Side-chain requirements of a minibinder against a YopX domain-containing protein

A binding site built largely from β-strands poses a problem of mixed chemistry: a partner must accommodate exposed backbone, charged side chains and nonpolar carbon close together, while making up for the water it displaces. The site studied here, on a YopX protein domain-containing protein from Bacillales, was of this kind. A 66-residue minibinder was varied one substitution at a time, and each variant was compared with the incumbent, the best design up to that point. Nothing was measured in the laboratory; all structures and effects on binding were computed.

Target sequence: MKLRKGRYAKWNGRDYELASYQRIYYLTTEDPSLADEGFTPQEGRPGRYIREVSVKELEDAYEIIPYTIYKSHRFTVEGETKDGKLVMVTSDPYVRNDMNVKPYGRHEFIIEASPEEVDLAEECKGILGFDGQSTNCRKFLK

Starting binder sequence: PTITVRAFQSSEGPKAHVEYRDGDEVRYDFGFRRDGKIVLRPAYTDEDLAPADAALAIAKVRKIWQ

Modelled complex:
């Protein structure tokens, strides 16, 4: 399953990943067929395409934060391993009472779990002054 | 001593969690790519790995990321 994580924007009826650099926003995609929409190859990222965009051109913008509930603790999903395990991070030091986690950053702990061992959901929020309502955010209760 | 590396894909690109174990002493670093190089940062300590240990860890991360 492909995780959705990070910033996105709706532009011309479609959703794209949203990037920024020095207060300039860009839409990015892996779809090479969008050249006539102004997308060009992204430097240093083969197979990726980029288009500068102003906030005024956007129909919506939002951030997706995937999370899990595992052994009654909430984790943010940082990524996936090659063998399909979720790489999960939390800043809750009390997680060590219930499982073996390893340090990841200053006050962050990391653990791997199979998708079958967790409840997986998305938390979504609007960004750049948008409400994020155009995305189908997966909310769940156990 | 042993160096164990677990690689994963993140939204910011490939990352690695590096465990260095020397007897009862254990430390963790995380690895990522910056400016075409593999960079290690300590997870929660102020001290970098010794240069020889860092070179070994970087080599393992590079091999896993192939």
């Amino acid at each position: 399953m492909k995780l959705r994580k990070g910033r996105y924007a709706k532009w011309n009826g479609r959703d794209y990943e949203l990037a920024s650099y020095q207060r300039i926003y860009y839409l990015t995609t892996e779809d090479p067929s969008l050249a006539d929409e102004g997308f060009t190859p992204q430097e240093g990222r083969p197979g990726r395409y980029i288009r500068e965009v102003s906030v005024k051109e956007l129909e919506d913008a939002y951030e997706i934060i995937p999370y899990t509930i595992y052994k009654s603790h909430r984790f943010t999903v940082e990524g996936e391993t090659k063998d399909g395990k979720l790489v999960m991070v939390t800043s809750d030091p009390y997680v060590r009472n219930d499982m073996n986690v390893k340090p990841y950053g200053r006050h962050e702990f990391i653990i791997e779990a199979s998708p079958e061992e967790v409840d997986l959901a998305e938390e979504c929020k609007g960004i750049l002054g948008f409400d994020g309502q155009s995305t189908n955010c997966r909310k769940f209760l156990k | 001593p042993t160096i164990t590396v677990r690689a994963f894909q993140s939204s910011e690109g490939p990352k690695a969690h590096v465990e260095y174990r020397d007897g009862d002493e254990v430390r963790y670093d995380f690895g990522f790519r910056r400016d075409g190089k593999i960079v290690l940062r300590p997870a929660y300590t102020d001290e970098d790995l010794a240069p020889a240990d860092a070179a070994l860890a970087i080599a393992k991360v590079r091999k896993i990321w192939q």

1. For Arg6→Pro, in the binder's first strand, predicted binding was sharply down. Arginine had formed salt bridges with target Asp83 and Glu112, whereas the variant could not be placed reliably on the target. Proline lacks both the charge and a backbone amide hydrogen, so it may have disturbed the strand itself. The starting design was retained.

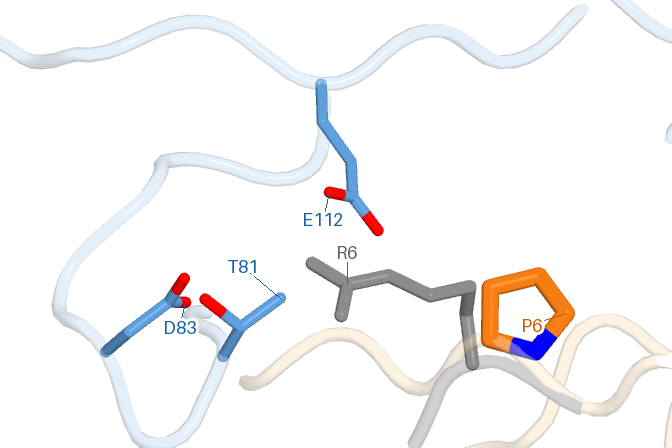
Arg6→Pro overlaid on the earlier design's pose, with the old side chain in gray, the new one in orange, and target Thr81, Asp83 and Glu112 in blue. In every panel, a dashed line is a polar contact in that particular model; the discussion ignores those that don't recur across predictions.

2. The computed effect of Arg6→Gln was to reduce target engagement relative to the incumbent. Glutamine suits a strand and can form hydrogen bonds, but it cannot reproduce salt bridges to target Asp83 and Glu112. No dependable binding geometry emerged, which left the cause uncertain, and the substitution was dropped.

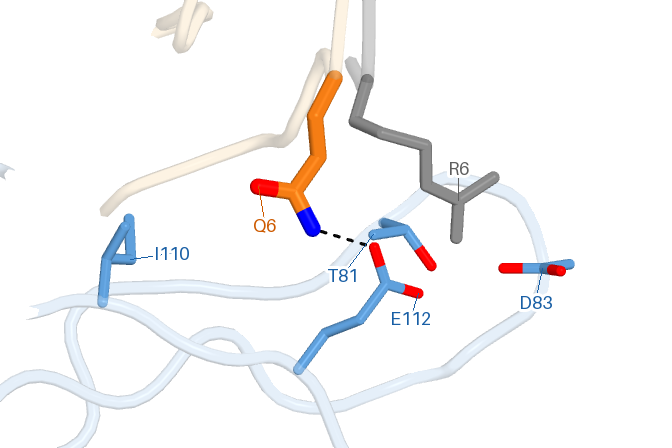
Arg6→Gln beside target Thr81, Asp83, Ile110 and Glu112.

3. According to the prediction, Tyr28→Gln, in the third strand, made the binder far worse at holding the target. The tyrosine had rested against target Lys102 and Pro103, whose methylene groups offer a nonpolar surface to an aromatic ring. The variant had no well-defined bound position, plausibly because a flexible amide covered that surface poorly. Tyrosine stayed.

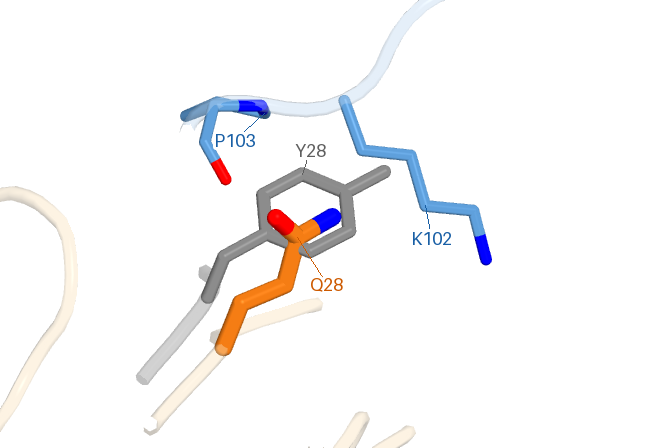
Tyr28→Gln with target Lys102 and Pro103.

4. With Tyr28→Asp, the modelled interface was much poorer than the incumbent's. Although a carboxylate might in principle pair with target Lys102, no credible complex was obtained. Aspartate is short and costly to strip of water, and probably could not replace the ring's packing against that lysine and Pro103. It too was discarded.

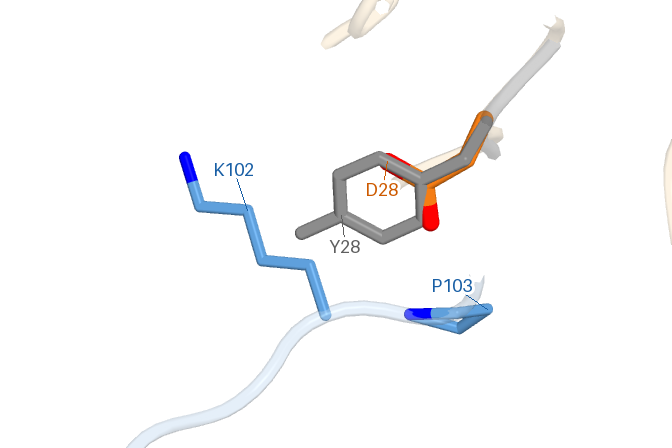
Tyr28→Asp overlaid on the earlier design's pose, near target Lys102 and Pro103.

5. For Tyr28→Phe, expected binding was essentially flat. Phenylalanine lay against target Lys102 and Pro103 as tyrosine had. Read alongside the glutamine and aspartate variants, this suggested that the ring did the useful work and the hydroxyl was dispensable. The incumbent kept its tyrosine.

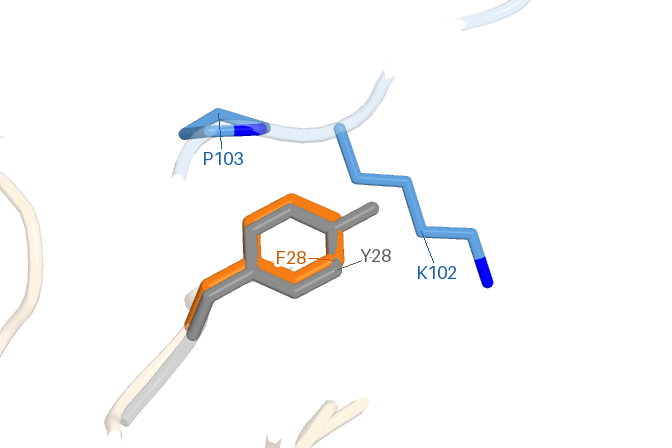
Tyr28→Phe alongside target Lys102 and Pro103.

6. Lys15→Met, in the binder's second strand, greatly reduced predicted engagement. Lysine had formed a salt bridge with target Glu78, and with methionine the binder's placement became uncertain. Because methionine preserves much of lysine's length and flexibility, the missing positive charge was the likeliest explanation. Lysine was retained.

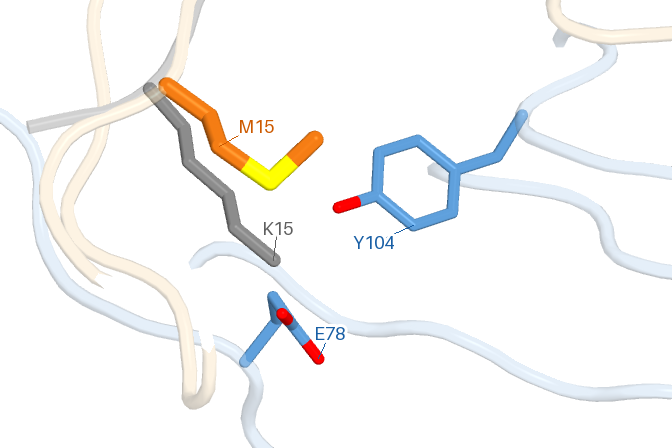
Lys15→Met overlaid on the earlier design's pose, with target Glu78 and Tyr104.

7. In the prediction, Ser11→Phe left the binder better able to hold the target. From the loop between the binder's first two strands, serine had touched only target Lys5; phenylalanine reached Leu3, Lys5, Pro66 and Glu78. Elsewhere, contacts lapsed between binder Phe30 and target Tyr104, and between binder Ala43 and target Pro103. The nonpolar surface covered by the new ring apparently outweighed those losses, and this variant became the incumbent.

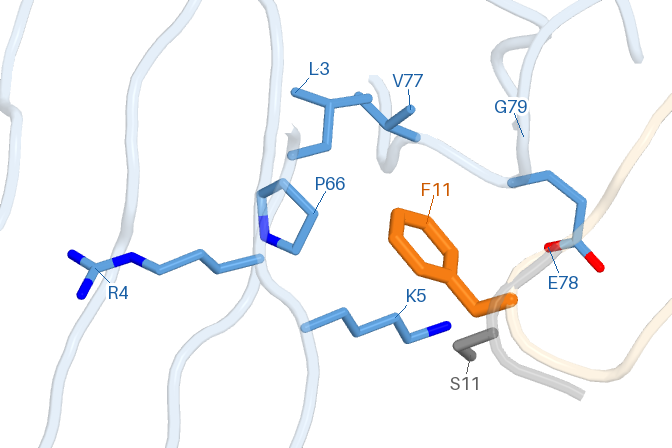
Ser11→Phe among target Leu3, Lys5, Pro66, Val77 and Glu78.

8. The interface computed for Arg6→Asn was about as good as that of the new incumbent. In that design, arginine lay against target Glu112 and formed a salt bridge with it, while asparagine only grazed target Lys102 and Glu112. The salt bridge therefore seemed dispensable, at least with binder Phe11 present, and lost charge alone could not serve as a general explanation at this position. Arginine remained.

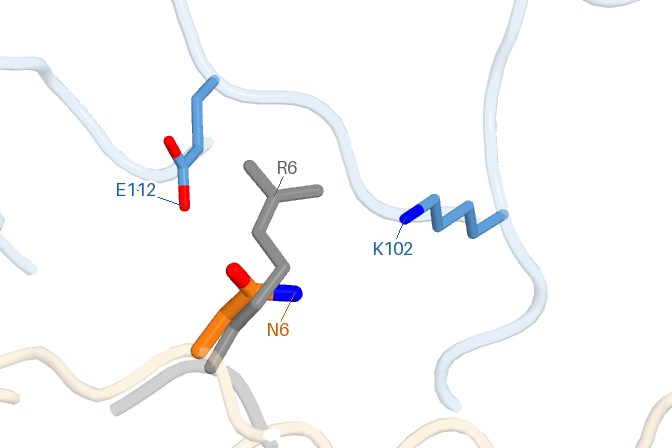
Arg6→Asn near target Lys102 and Glu112.

9. With Phe8→Met, in the first strand, predicted binding fell steeply. The phenylalanine had nestled among target Glu78, Thr81, Val87 and Ile110, and the variant found no trustworthy position on the target. Methionine is also hydrophobic, so the result implied that this patch needed the breadth or rigidity of a ring as well. The substitution was rejected.

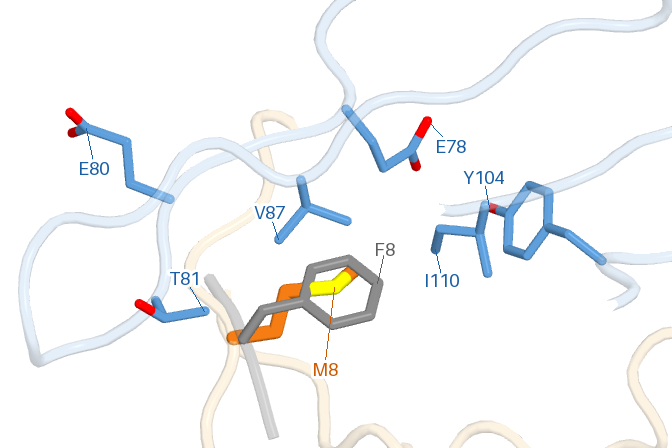
Phe8→Met among target Glu78, Thr81, Val87, Tyr104 and Ile110.

10. Gln9→Lys left modelled engagement comparable to the incumbent's. Both residues made a backbone-to-backbone hydrogen bond from the binder's first strand to target Glu80, an interaction largely indifferent to the side chain. Binder Phe30 regained contact with target Tyr104, while binder Ala43 lost its backbone hydrogen bond to target Arg106. The added charge formed no salt bridge and was not carried forward.

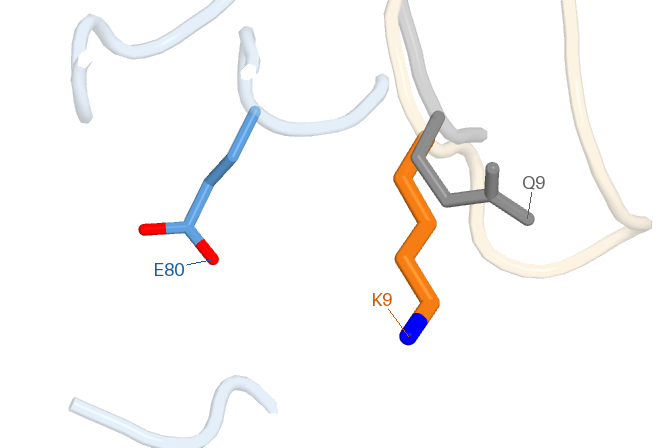
Gln9→Lys beside target Glu80.

11. According to the prediction, Tyr44→Asn, in a binder loop, improved the hold on the target. Both side chains sat against target Pro103, so the contacts did not explain the gain. Asparagine readily adopts turn conformations and may have suited the loop better, although this remained conjecture. The new incumbent carried Phe11 and Asn44.

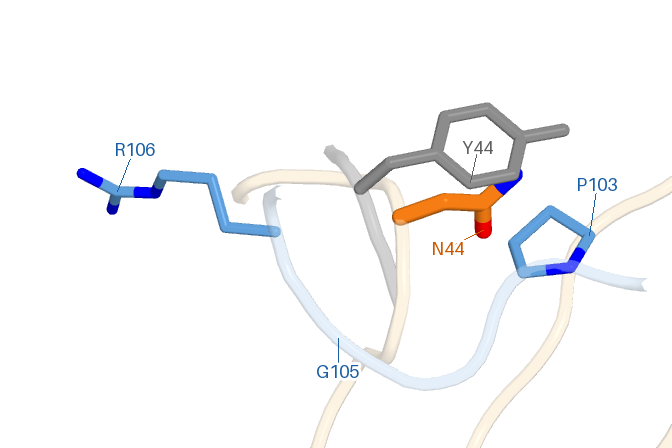
Tyr44→Asn with target Pro103, Gly105 and Arg106.

12. Arg6→Gln, now made in this incumbent, gave a poorer predicted interface. The salt bridge to target Glu112 was replaced by a hydrogen bond to the same residue. A neutral amide generally attracts a carboxylate less strongly, yet asparagine had been tolerated with hardly any contact. The contacts thus did not account for the difference between the two amides. Arginine was kept.

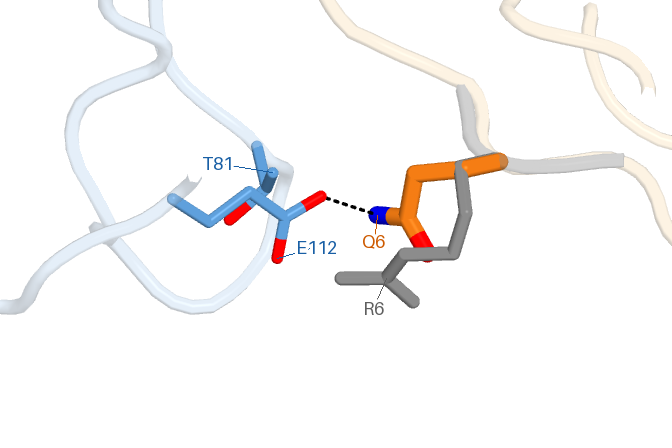
Arg6→Gln near target Thr81 and Glu112.

13. For Phe11→Trp, computed binding was about level. Phenylalanine in the incumbent contacted target Leu3, Lys5, Pro66, Val77 and Glu78. Tryptophan kept most of this packing, extended it to target Arg4, and exchanged the packing against Val77 for a hydrogen bond to its backbone. The site evidently had room for either ring, but the smaller seemed to capture the available benefit, and Phe11 stayed.

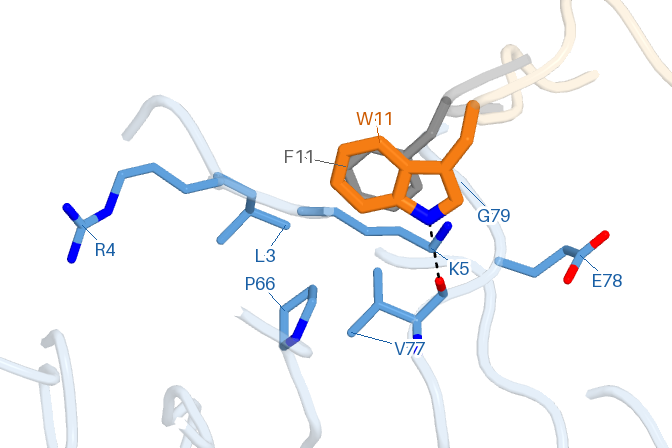
Phe11→Trp among target Leu3, Arg4, Lys5, Pro66, Val77 and Glu78.

14. The predicted effect of Phe8→Glu was a large reduction in engagement. The ring that had contacted target Glu78, Thr81, Val87 and Ile110 was gone, and no convincing bound arrangement resulted. A carboxylate would probably be poorly solvated beside the valine and isoleucine, and repelled by the nearby glutamate. Since methionine had also fared badly, however, loss of the ring may have sufficed. Phe8 was retained.

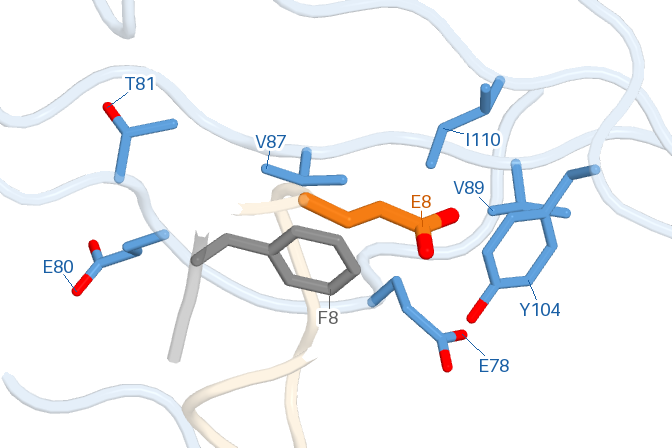
Phe8→Glu overlaid on the earlier design's pose, among target Glu78, Glu80, Thr81, Val87 and Ile110.

15. As modelled, Glu25→Asp made the binder neither better nor worse at holding the target. Neither residue kept a consistent contact with the target from this third-strand position. Shortening the side chain while conserving its charge presumably altered little, and the incumbent stood.

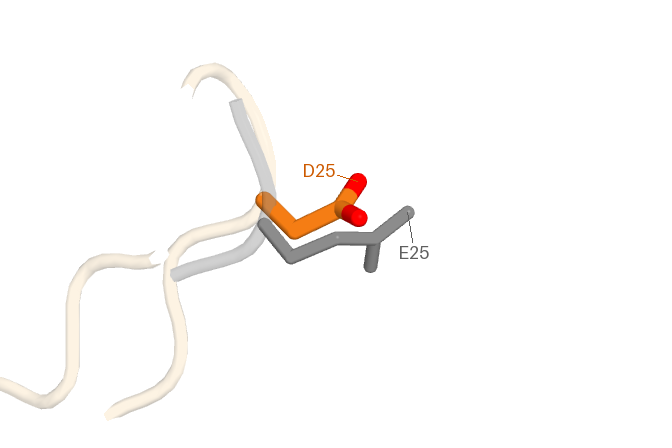
Glu25→Asp, with no target residue close enough to be drawn.

16. With Phe30→Val, also in the third strand, the predicted interface was far better than the incumbent's. Valine leaned on target Tyr104 as phenylalanine had, and binder Arg41, in the fourth strand, gained a hydrogen bond to the backbone of that tyrosine. A compact, β-branched residue favors strand geometry and may have let this part of the binder settle more closely, although those effects could not be separated from the new bond. The substitution was carried forward.

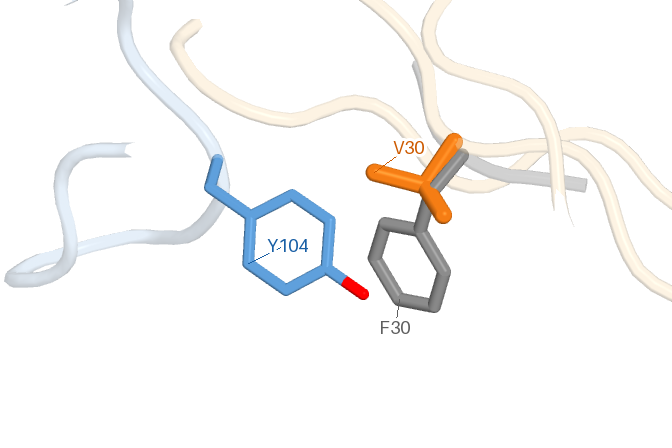
Phe30→Val beside target Tyr104.

The best design overall combined Ser11→Phe, Tyr44→Asn and Phe30→Val. It was predicted to bind far better than the starting design, and its interface was modelled with confidence.

Final binder sequence: PTITVRAFQSFEGPKAHVEYRDGDEVRYDVGFRRDGKIVLRPANTDEDLAPADAALAIAKVRKIWQ

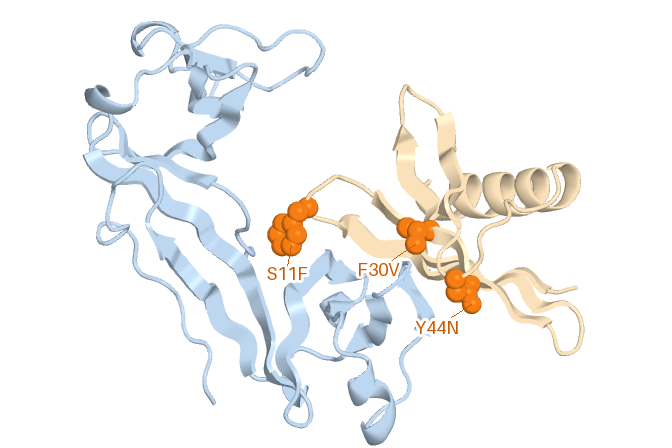
The whole final complex, with the target in pale blue, the binder in pale orange, and the side chains that differ from the start as orange spheres.

Taken together, the predictions favored aromatic rings at three binder positions: phenylalanine at 8, against target Val87 and Ile110; phenylalanine or tryptophan at 11, against target Leu3, Lys5 and Pro66; and tyrosine or phenylalanine at 28, against target Lys102 and Pro103. They also favored lysine at binder position 15, paired with target Glu78. Near target Pro103 and Tyr104, smaller residues were preferred to rings at two binder positions, valine at 30 and asparagine at 44.

Other binder positions allowed some latitude. Position 6 accepted arginine or asparagine, and position 9, which bonded to target Glu80 through its backbone, accepted glutamine or lysine. In the final model, binder His17, Arg41 and Ala43 contacted the target strand from Lys102 to Tyr104, and binder Asp46 formed a salt bridge with target Arg106, but none of these was varied. The predictions argued against proline or glutamine at binder position 6, against exchanging the charge at 15 for a nonpolar chain, and against giving up the rings at 8 and 28, even for another hydrophobic residue in the case of Phe8.